# Fitting a minibinder to a PIN-family toxin

A phenylalanine on one of the target's helices marks this site, with acidic side chains close by and leucines farther along the surface. The target is a putative PIN-family toxin component of a toxin-antitoxin system from a candidate division KSB1 bacterium, and the binder was an 85-residue miniprotein. All structures and binding effects here were computed, and none is an experimental finding.

Target sequence: MRAVIDTNVFLAALINRSGAPAKLRTRWLNGEFVLATSQPVEFEYADVLLHSPMVQSEDVQILLEEVRDLSLLVPITGALQVCKDPDDNVFLETAITGGANFLVTKNLKHFPKKTHEGVRIVKVSTFLR

Starting binder: MFSYEEAKEKIKEKKEKFDKGQLRLAEFFVRKIEKRIGDPEELYILWAEILEESKDGEEAFNGMLEKGVKKYLPKEYKILVSLKR

Predicted complex (target, then binder):
């Protein structure tokens, strides 16, 4: 089972170690699913997380090393243009191209449909069920 | 070296010639840098120079990563280089 994780989920996991996003990260680190990423998605992780005042850069670097070691890197072309926000398109294209079952996000409204080409857009709580 | 007005014209010209998907990925970096630097004039001049030297959108993408991200977002650049597989 493969999933793409929106940056806001990882940010929440770093902020609150006892919340559902942190539980999702632990399941990922335990090998319960494969994280799919792409170069633009990994850039987005670094850009948002390193500039967040809510998290320590040391904790962000640990997460980014985990992404390097434990993710499936997916080549994307930027052809997908279904979301209003261009940043959301790179996450969705990564999920579709990577054959992901889920795209996990805290911002469901940013995605026009609940399912895109076999990828379900879900909240953290739904994914963890 | 382009003036800012020449840079805008060059960018418009290259958008018509390059593969839209690959160019869109390069513009992803441009947008991220623009959010961080506040004054985009030098950024757009650099972008036009990268586009002028590039054969296609893939070269434009790599050029913006190696020249734009490295220059304006060196922390993010170092992370991305160390994460390459």

That phenylalanine is target Phe43, and the binder met the surface around it mainly with helices 2 and 5. Each mutant was built on the best design so far and compared with it.

## The N-terminus and the helix 2 face

S3T came out equivalent to the starting design in predicted binding. Binder position 3 lay in a loop, and neither serine nor threonine made steady contact with the target, so the extra methyl group had no obvious partner. Ser3 stayed.

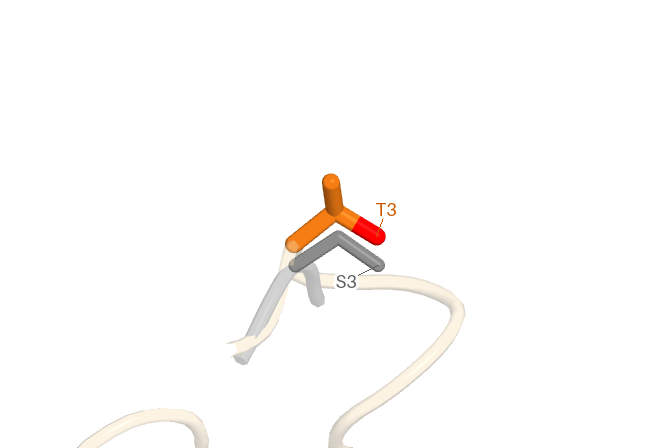
S3T, with no target residue near enough to draw; close-ups show the old side chain in gray, the new one in orange and target residues in blue. Each close-up shows one of several predicted models, with close polar atoms joined by dashes; the description keeps to bonds found in a majority of the models.

As a result of F28M, predicted affinity rose. In helix 2, binder Phe28 had rested against target Pro40, Phe43, Asp87 and Val90. Methionine kept Pro40 and Phe43 and traded the others for Glu44, while binder Lys32 gained a salt bridge to target Asp47. A flexible hydrophobic chain may have fitted this partly charged patch more comfortably than a rigid ring. The mutation was carried forward.

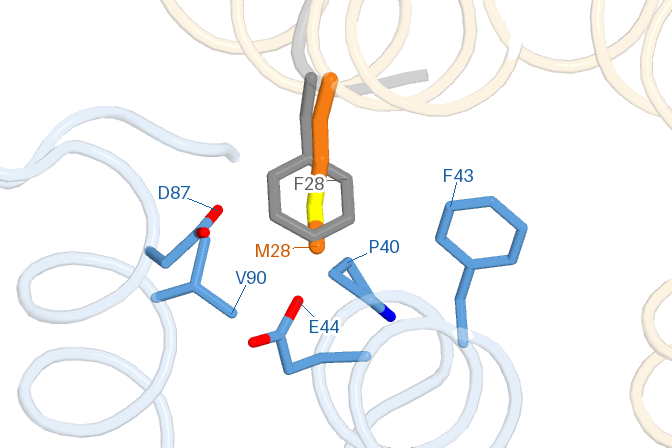
F28M beside target Pro40, Phe43, Glu44, Asp87 and Val90.

The E76K mutant was predicted to be a far worse binder than the best design so far. Binder Glu76, in helix 5, had touched target Phe43, Ala46 and Leu50 and hydrogen-bonded to His51, despite lying near the like-charged Asp47. Lysine might seem a natural remedy for that repulsion, but the mutant could not be placed reliably on the target. Perhaps the His51 bond mattered more, or another positive charge sat badly near binder Lys32 and Arg36. Glu76 stayed.

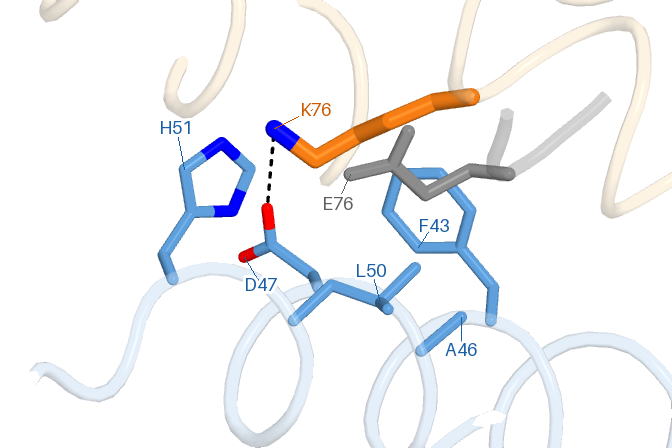
E76K with target Phe43, Ala46, Asp47, Leu50 and His51.

R31K scored worse in the prediction and was dropped. Binder Arg31, in helix 2, had formed a salt bridge with target Asp87, whereas lysine found no lasting partner. Binder Met28 also shifted from target Pro40 toward Pro86, Asp87 and Val90. Lysine's shorter reach may have been responsible, though the lost bridge cannot be separated from that shift.

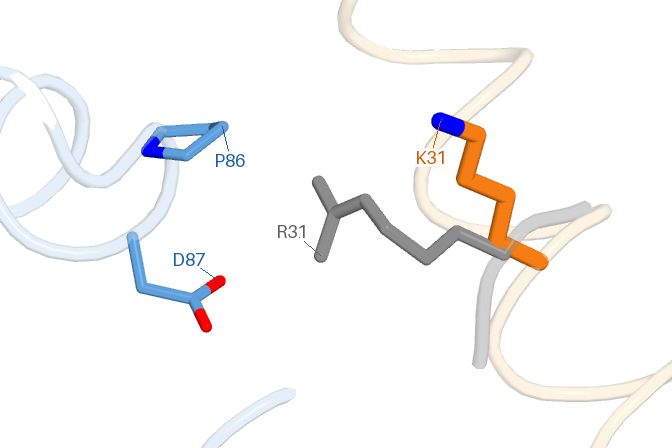
R31K near target Pro86 and Asp87.

With R36K, modelled affinity fell. Binder Arg36, farther along helix 2, had paired with the side chain of target Asp47, hydrogen-bonded to its backbone, and both touched and hydrogen-bonded to His51. Lysine kept all but the backbone bond, and binder Arg24 lost its bond to the backbone of target Gly78. Arginine's broad guanidinium group probably served these neighbouring partners better, and it was retained.

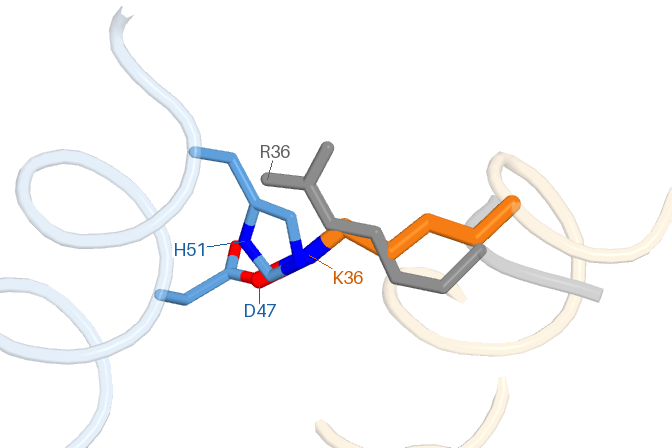
R36K next to target Asp47 and His51.

The G21P mutant was expected to bind about as well as the best design so far. Binder Gly21, in a loop, had only grazed target Thr77, Gly78 and Ala79, and proline settled against them more fully. Extra contact at this edge brought no clear benefit, so glycine remained.

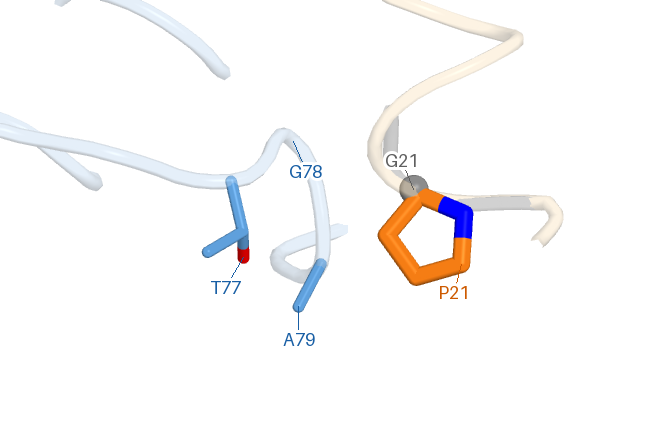
G21P alongside target Thr77, Gly78 and Ala79.

R31N/K32N/R36N came out far worse in the prediction, with no dependable bound arrangement. These helix 2 residues had supplied salt bridges to target Glu44, Asp47 and Asp87. Asparagine is short, neutral and a poor helix former, so lost charge pairing and a weakened helix are both plausible causes. No single mutation can be blamed, and the set was discarded.

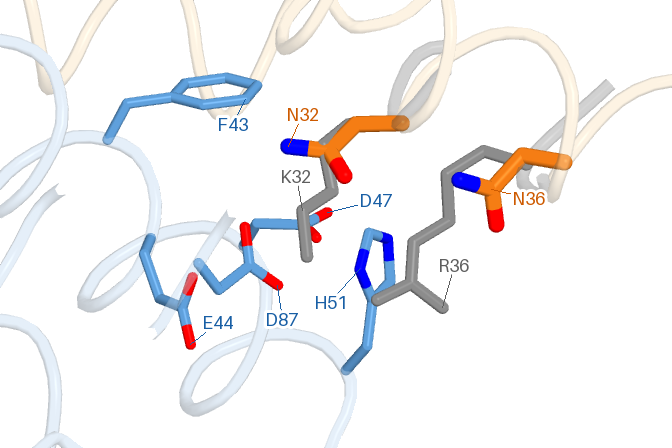
K32N and R36N with target Phe43, Glu44, Asp47, His51 and Asp87.

As a result of R24E/R36I/F61M, predicted affinity dropped sharply, and again the binder's placement was uncertain. Binder Arg24 had hydrogen-bonded to target Gln81 and the Gly78 backbone, Arg36 had held Asp47 and His51, and Phe61 in helix 4 had just brushed Gln39. Replacing both arginines removed hydrogen-bond donors and positive charge opposite an acidic surface. That is a likely explanation, but the individual shares are unknown, and none of the mutations was kept.

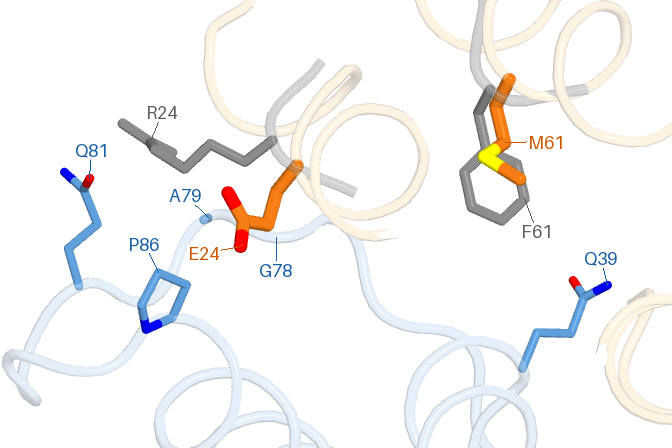
R24E and F61M, with the mutant laid onto the earlier design's pose, near target Gln39, Gly78, Ala79, Gln81 and Pro86.

## Helix 5 and the loops around the interface

The F29L/I79L/L83I mutant was predicted to be a better binder than the best design so far. In binder helix 2, Leu29 touched target Phe43 as the phenylalanine had. In helix 5, Leu79 added target Leu50 to the Leu64 contact that isoleucine had made, while position 83 moved from target Glu42 and Arg68 to Gln39. Improved hydrophobic fit is a reasonable guess, but the credit belongs to the set, which was carried forward whole. The gain came despite the loss of a backbone bond between binder Gln22 and target Thr77 and of the bridge from binder Arg31 to target Asp87, so neither appeared indispensable.

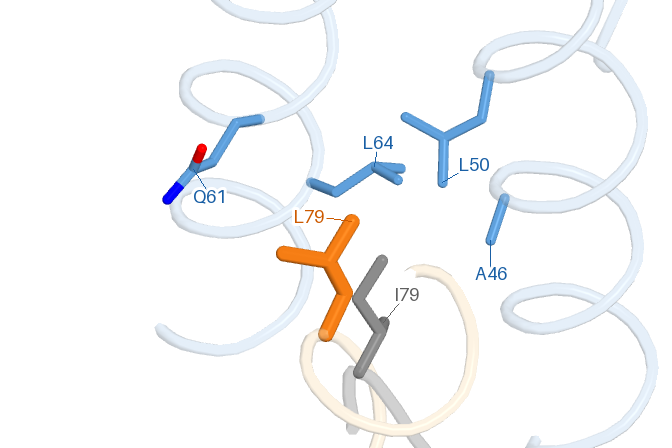
I79L among target Ala46, Leu50, Gln61 and Leu64.

L80F ranked worse in predicted binding. Binder Leu80, in helix 5, had lain against target Glu42 and Phe43, and phenylalanine reached Gln39 as well. However, binder Leu73 lost its contact with Phe43, and other neighbours changed partners. The larger ring may have disturbed the packing around it, and leucine stayed.

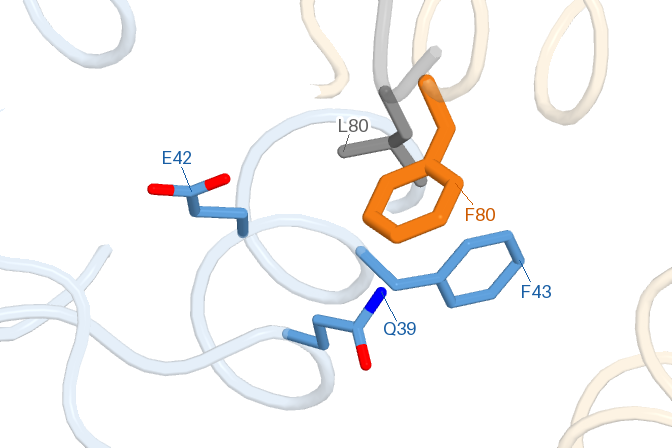
L80F against target Gln39, Glu42 and Phe43.

With L73M, modelled affinity was neither clearly gained nor lost. Binder Leu73 sat in the loop before helix 5, touching target Phe43. Methionine preserved that contact and added Asp47, while binder Leu79 slipped off target Leu50. The position seemed to accept another flexible hydrophobic chain, but the mutation was not adopted.

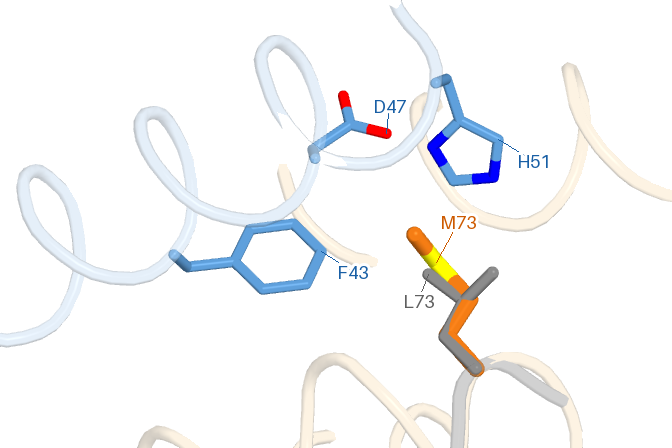
L73M near target Phe43, Asp47 and His51.

The L79E mutant was expected to bind less well than the best design so far. Binder Leu79 had spanned target Leu50 and Leu64. Glutamate kept Leu64 and gained a salt bridge and a backbone hydrogen bond with target Arg68, but gave up Leu50. The new polar contacts apparently did not repay the cost of putting a charge beside a hydrophobic patch, so Leu79 remained.

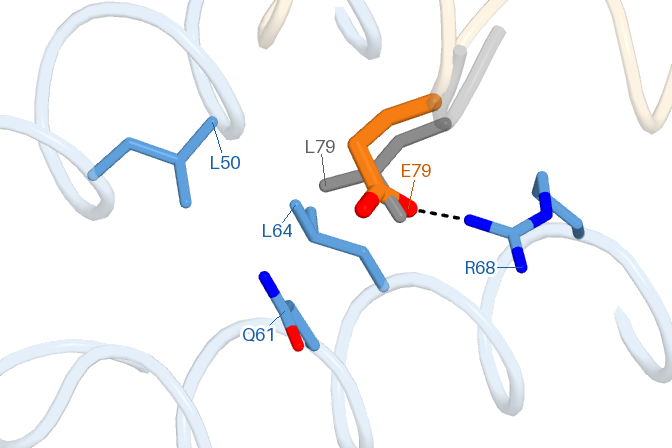
L79E with target Leu50, Gln61, Leu64 and Arg68.

R85Y came out worse in the prediction. Arg85, the binder's C-terminal residue, had formed a salt bridge with target Glu42, hydrogen-bonded to Ser71 and the backbones of Val67 and Arg68, and leaned on Arg68 and Leu73. Tyrosine held no steady contact at all. It lacks arginine's charge and fan of hydrogen-bond donors, which probably explains the result, and Arg85 was kept.

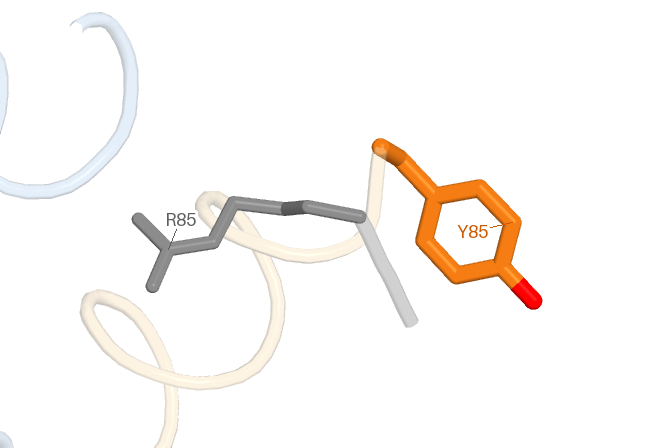
R85Y, with the old binder laid onto the new pose and no target residue close enough to draw.

As a result of L73Y, predicted affinity declined. Tyrosine in this binder loop touched target His51 instead of Phe43, and binder Leu79 lost target Leu50. The methionine mutant had also lost Leu50 without a clear penalty, so leaving Phe43 is the likelier cause, perhaps because the ring was too bulky to sit there. Leucine was retained.

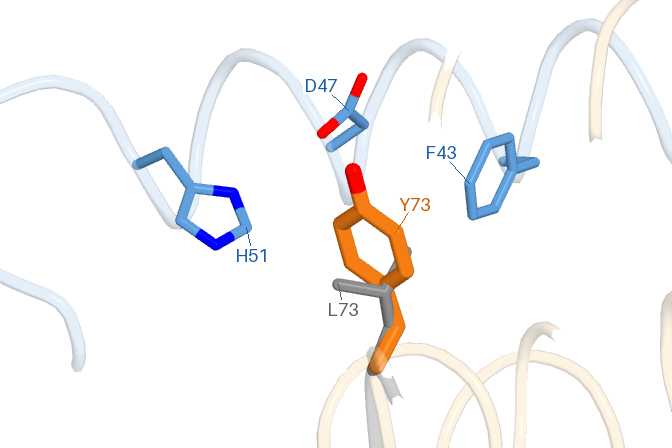
L73Y beside target Phe43, Asp47 and His51.

The G21Q/L80V/R85L mutant was modelled as a worse binder than the best design so far and was set aside. Binder Gln21 touched target Ala79, where glycine had only skimmed Thr77, and Val80 kept leucine's contacts with target Glu42 and Phe43. Leu85 made none of arginine's interactions. That loss echoed R85Y and is the leading suspect, although the other mutations may have contributed.

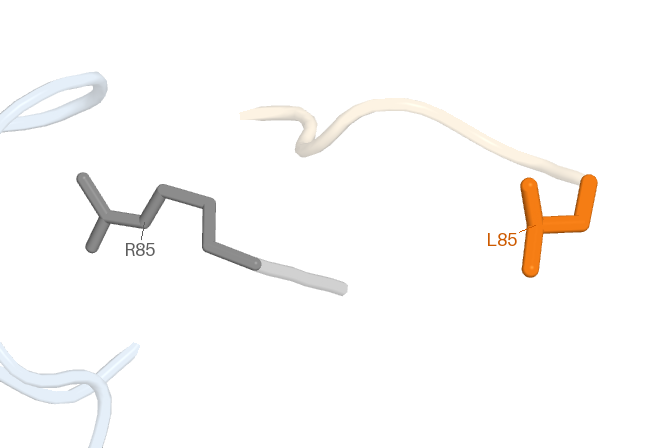
R85L, with the old binder laid onto the new pose and no target residue within drawing range.

N62D/L79K/R85K ranked far worse in predicted binding. Binder Asn62, in helix 4, had scarcely reached target Gln39, and aspartate had no steady partner. Lys79 touched target Gln61 and Leu64 but lost Leu50, while Lys85 failed to hold arginine's network despite carrying the same charge. Both losses resembled those in earlier mutants, though their separate costs are unknown. The set was not kept.

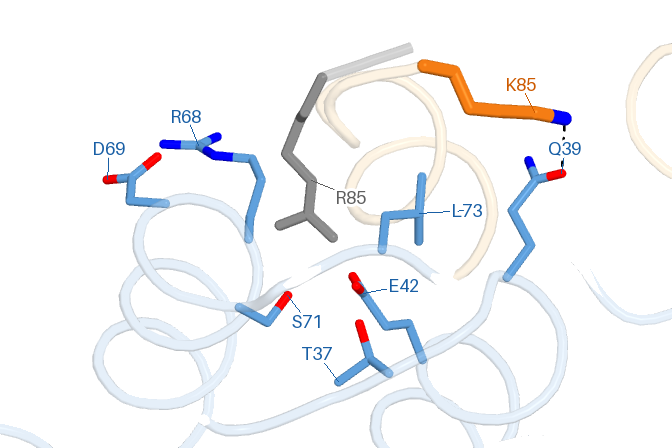
R85K near target Thr37, Gln39, Glu42, Arg68, Asp69, Ser71 and Leu73.

## Around target Gln39 and Phe43

With V69A, predicted affinity stayed about the same. Binder Val69, in helix 4, had touched target Phe43, and alanine still did, while binder Glu76 also came against that ring. Valine's extra bulk seemed to contribute little, but with no clear gain, it remained.

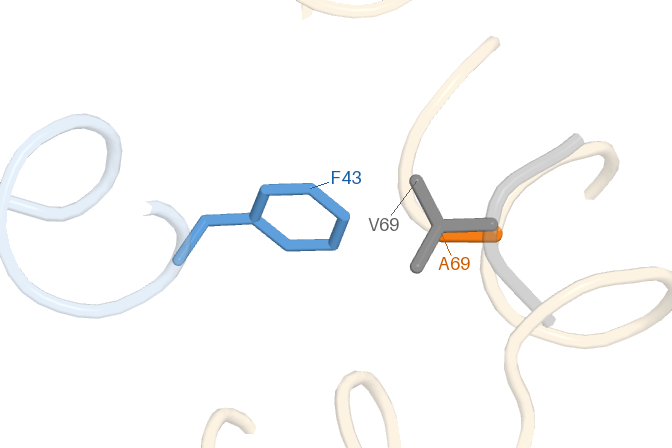
V69A next to target Phe43.

The K32W mutant was predicted to be a far worse binder than the best design so far. In helix 2, binder Lys32 had lain along target Phe43 and formed salt bridges with Glu44 and Asp87. Tryptophan kept only the Phe43 contact. Binder Leu73, Glu76 and Leu79 also lost their respective interactions with target Phe43, His51 and Leu50, and a new bridge from binder Lys35 to target Asp47 did not compensate. Lysine's slender stem and charged tip probably suited this spot far better than a bulky neutral ring, and it stayed.

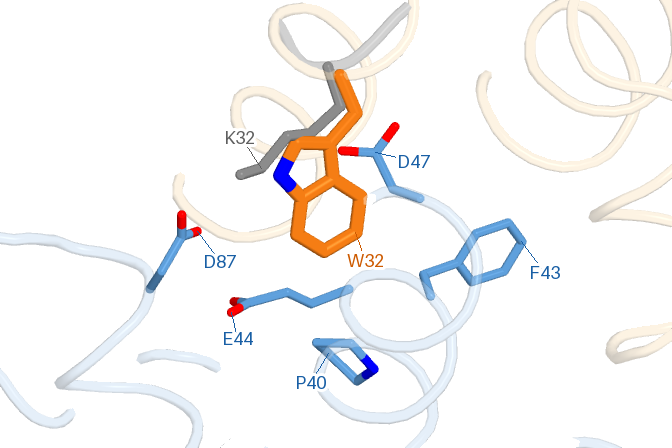
K32W among target Pro40, Phe43, Glu44, Asp47 and Asp87.

F61Y came out far better in the prediction and was adopted. Binder Phe61, in helix 4, had rested on target Gln39 and Pro40, yet tyrosine only brushed those residues and Phe43. Elsewhere, binder Leu79 and Leu80 gained contact with target Ala46, and binder Ser82 hydrogen-bonded to target Gln61. The added hydroxyl may have changed how helix 5 was seated, but tyrosine's own contacts do not explain so large a gain.

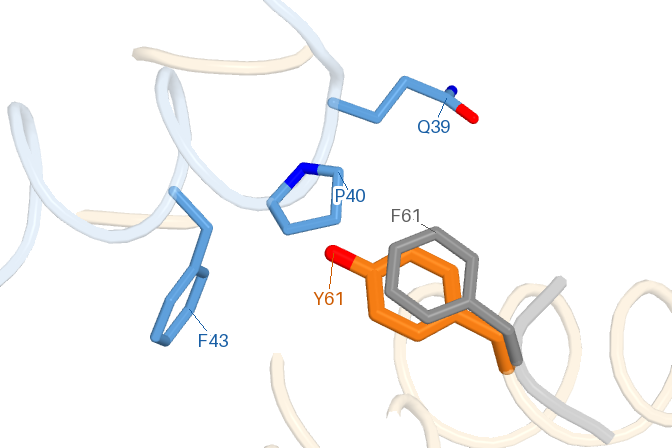
F61Y near target Gln39, Pro40 and Phe43.

## The whole interface

The best design overall carried F28M/F29L/F61Y/I79L/L83I. It was predicted to bind far better than the starting design, with a confidently modelled interface.

Final binder: MFSYEEAKEKIKEKKEKFDKGQLRLAEMLVRKIEKRIGDPEELYILWAEILEESKDGEEAYNGMLEKGVKKYLPKEYKLLVSIKR

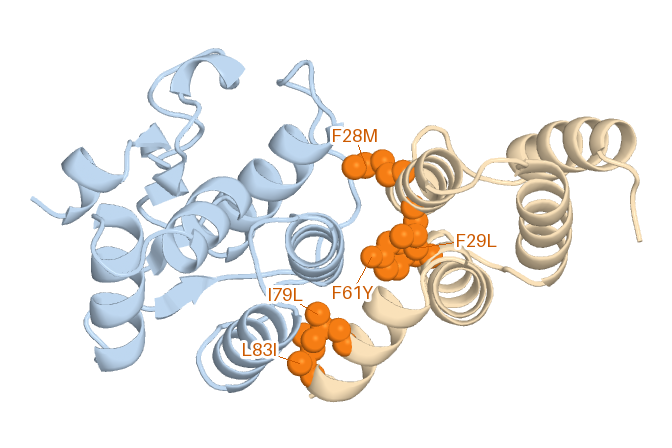
The final complex, with the target in pale blue, the binder in pale orange and the side chains that differ from the start as orange spheres.

The predictions favor surrounding target Phe43 with moderately sized, nonaromatic side chains, as at binder Leu29, Val69, Leu73 and Leu80. Alanine at 69 and methionine at 73 were tolerated, but aromatic rings at 73 or 80 fared worse. Methionine was preferred to phenylalanine at binder 28, and the target's Leu50 and Leu64 patch appeared to want a hydrophobic residue such as Leu79 rather than a charge. Binder Leu25 covered target Pro40 and the loop around Thr77, but was never varied.

Around that centre, the predictions favor specific polar residues on the binder: Lys32 for target Glu44 and Asp87, Arg36 for Asp47 and His51, Glu76 for His51, and Arg85 for Glu42 and the nearby backbone. Arginine also outperformed lysine at 31, although its salt bridge did not persist. Tyrosine was strongly favored over phenylalanine at 61, for reasons that remain unclear. On these models, a designer should avoid treating lysine as a stand-in for arginine, stripping positive charge from helix 2, reversing the charge at 76, or assuming that more contact means tighter binding.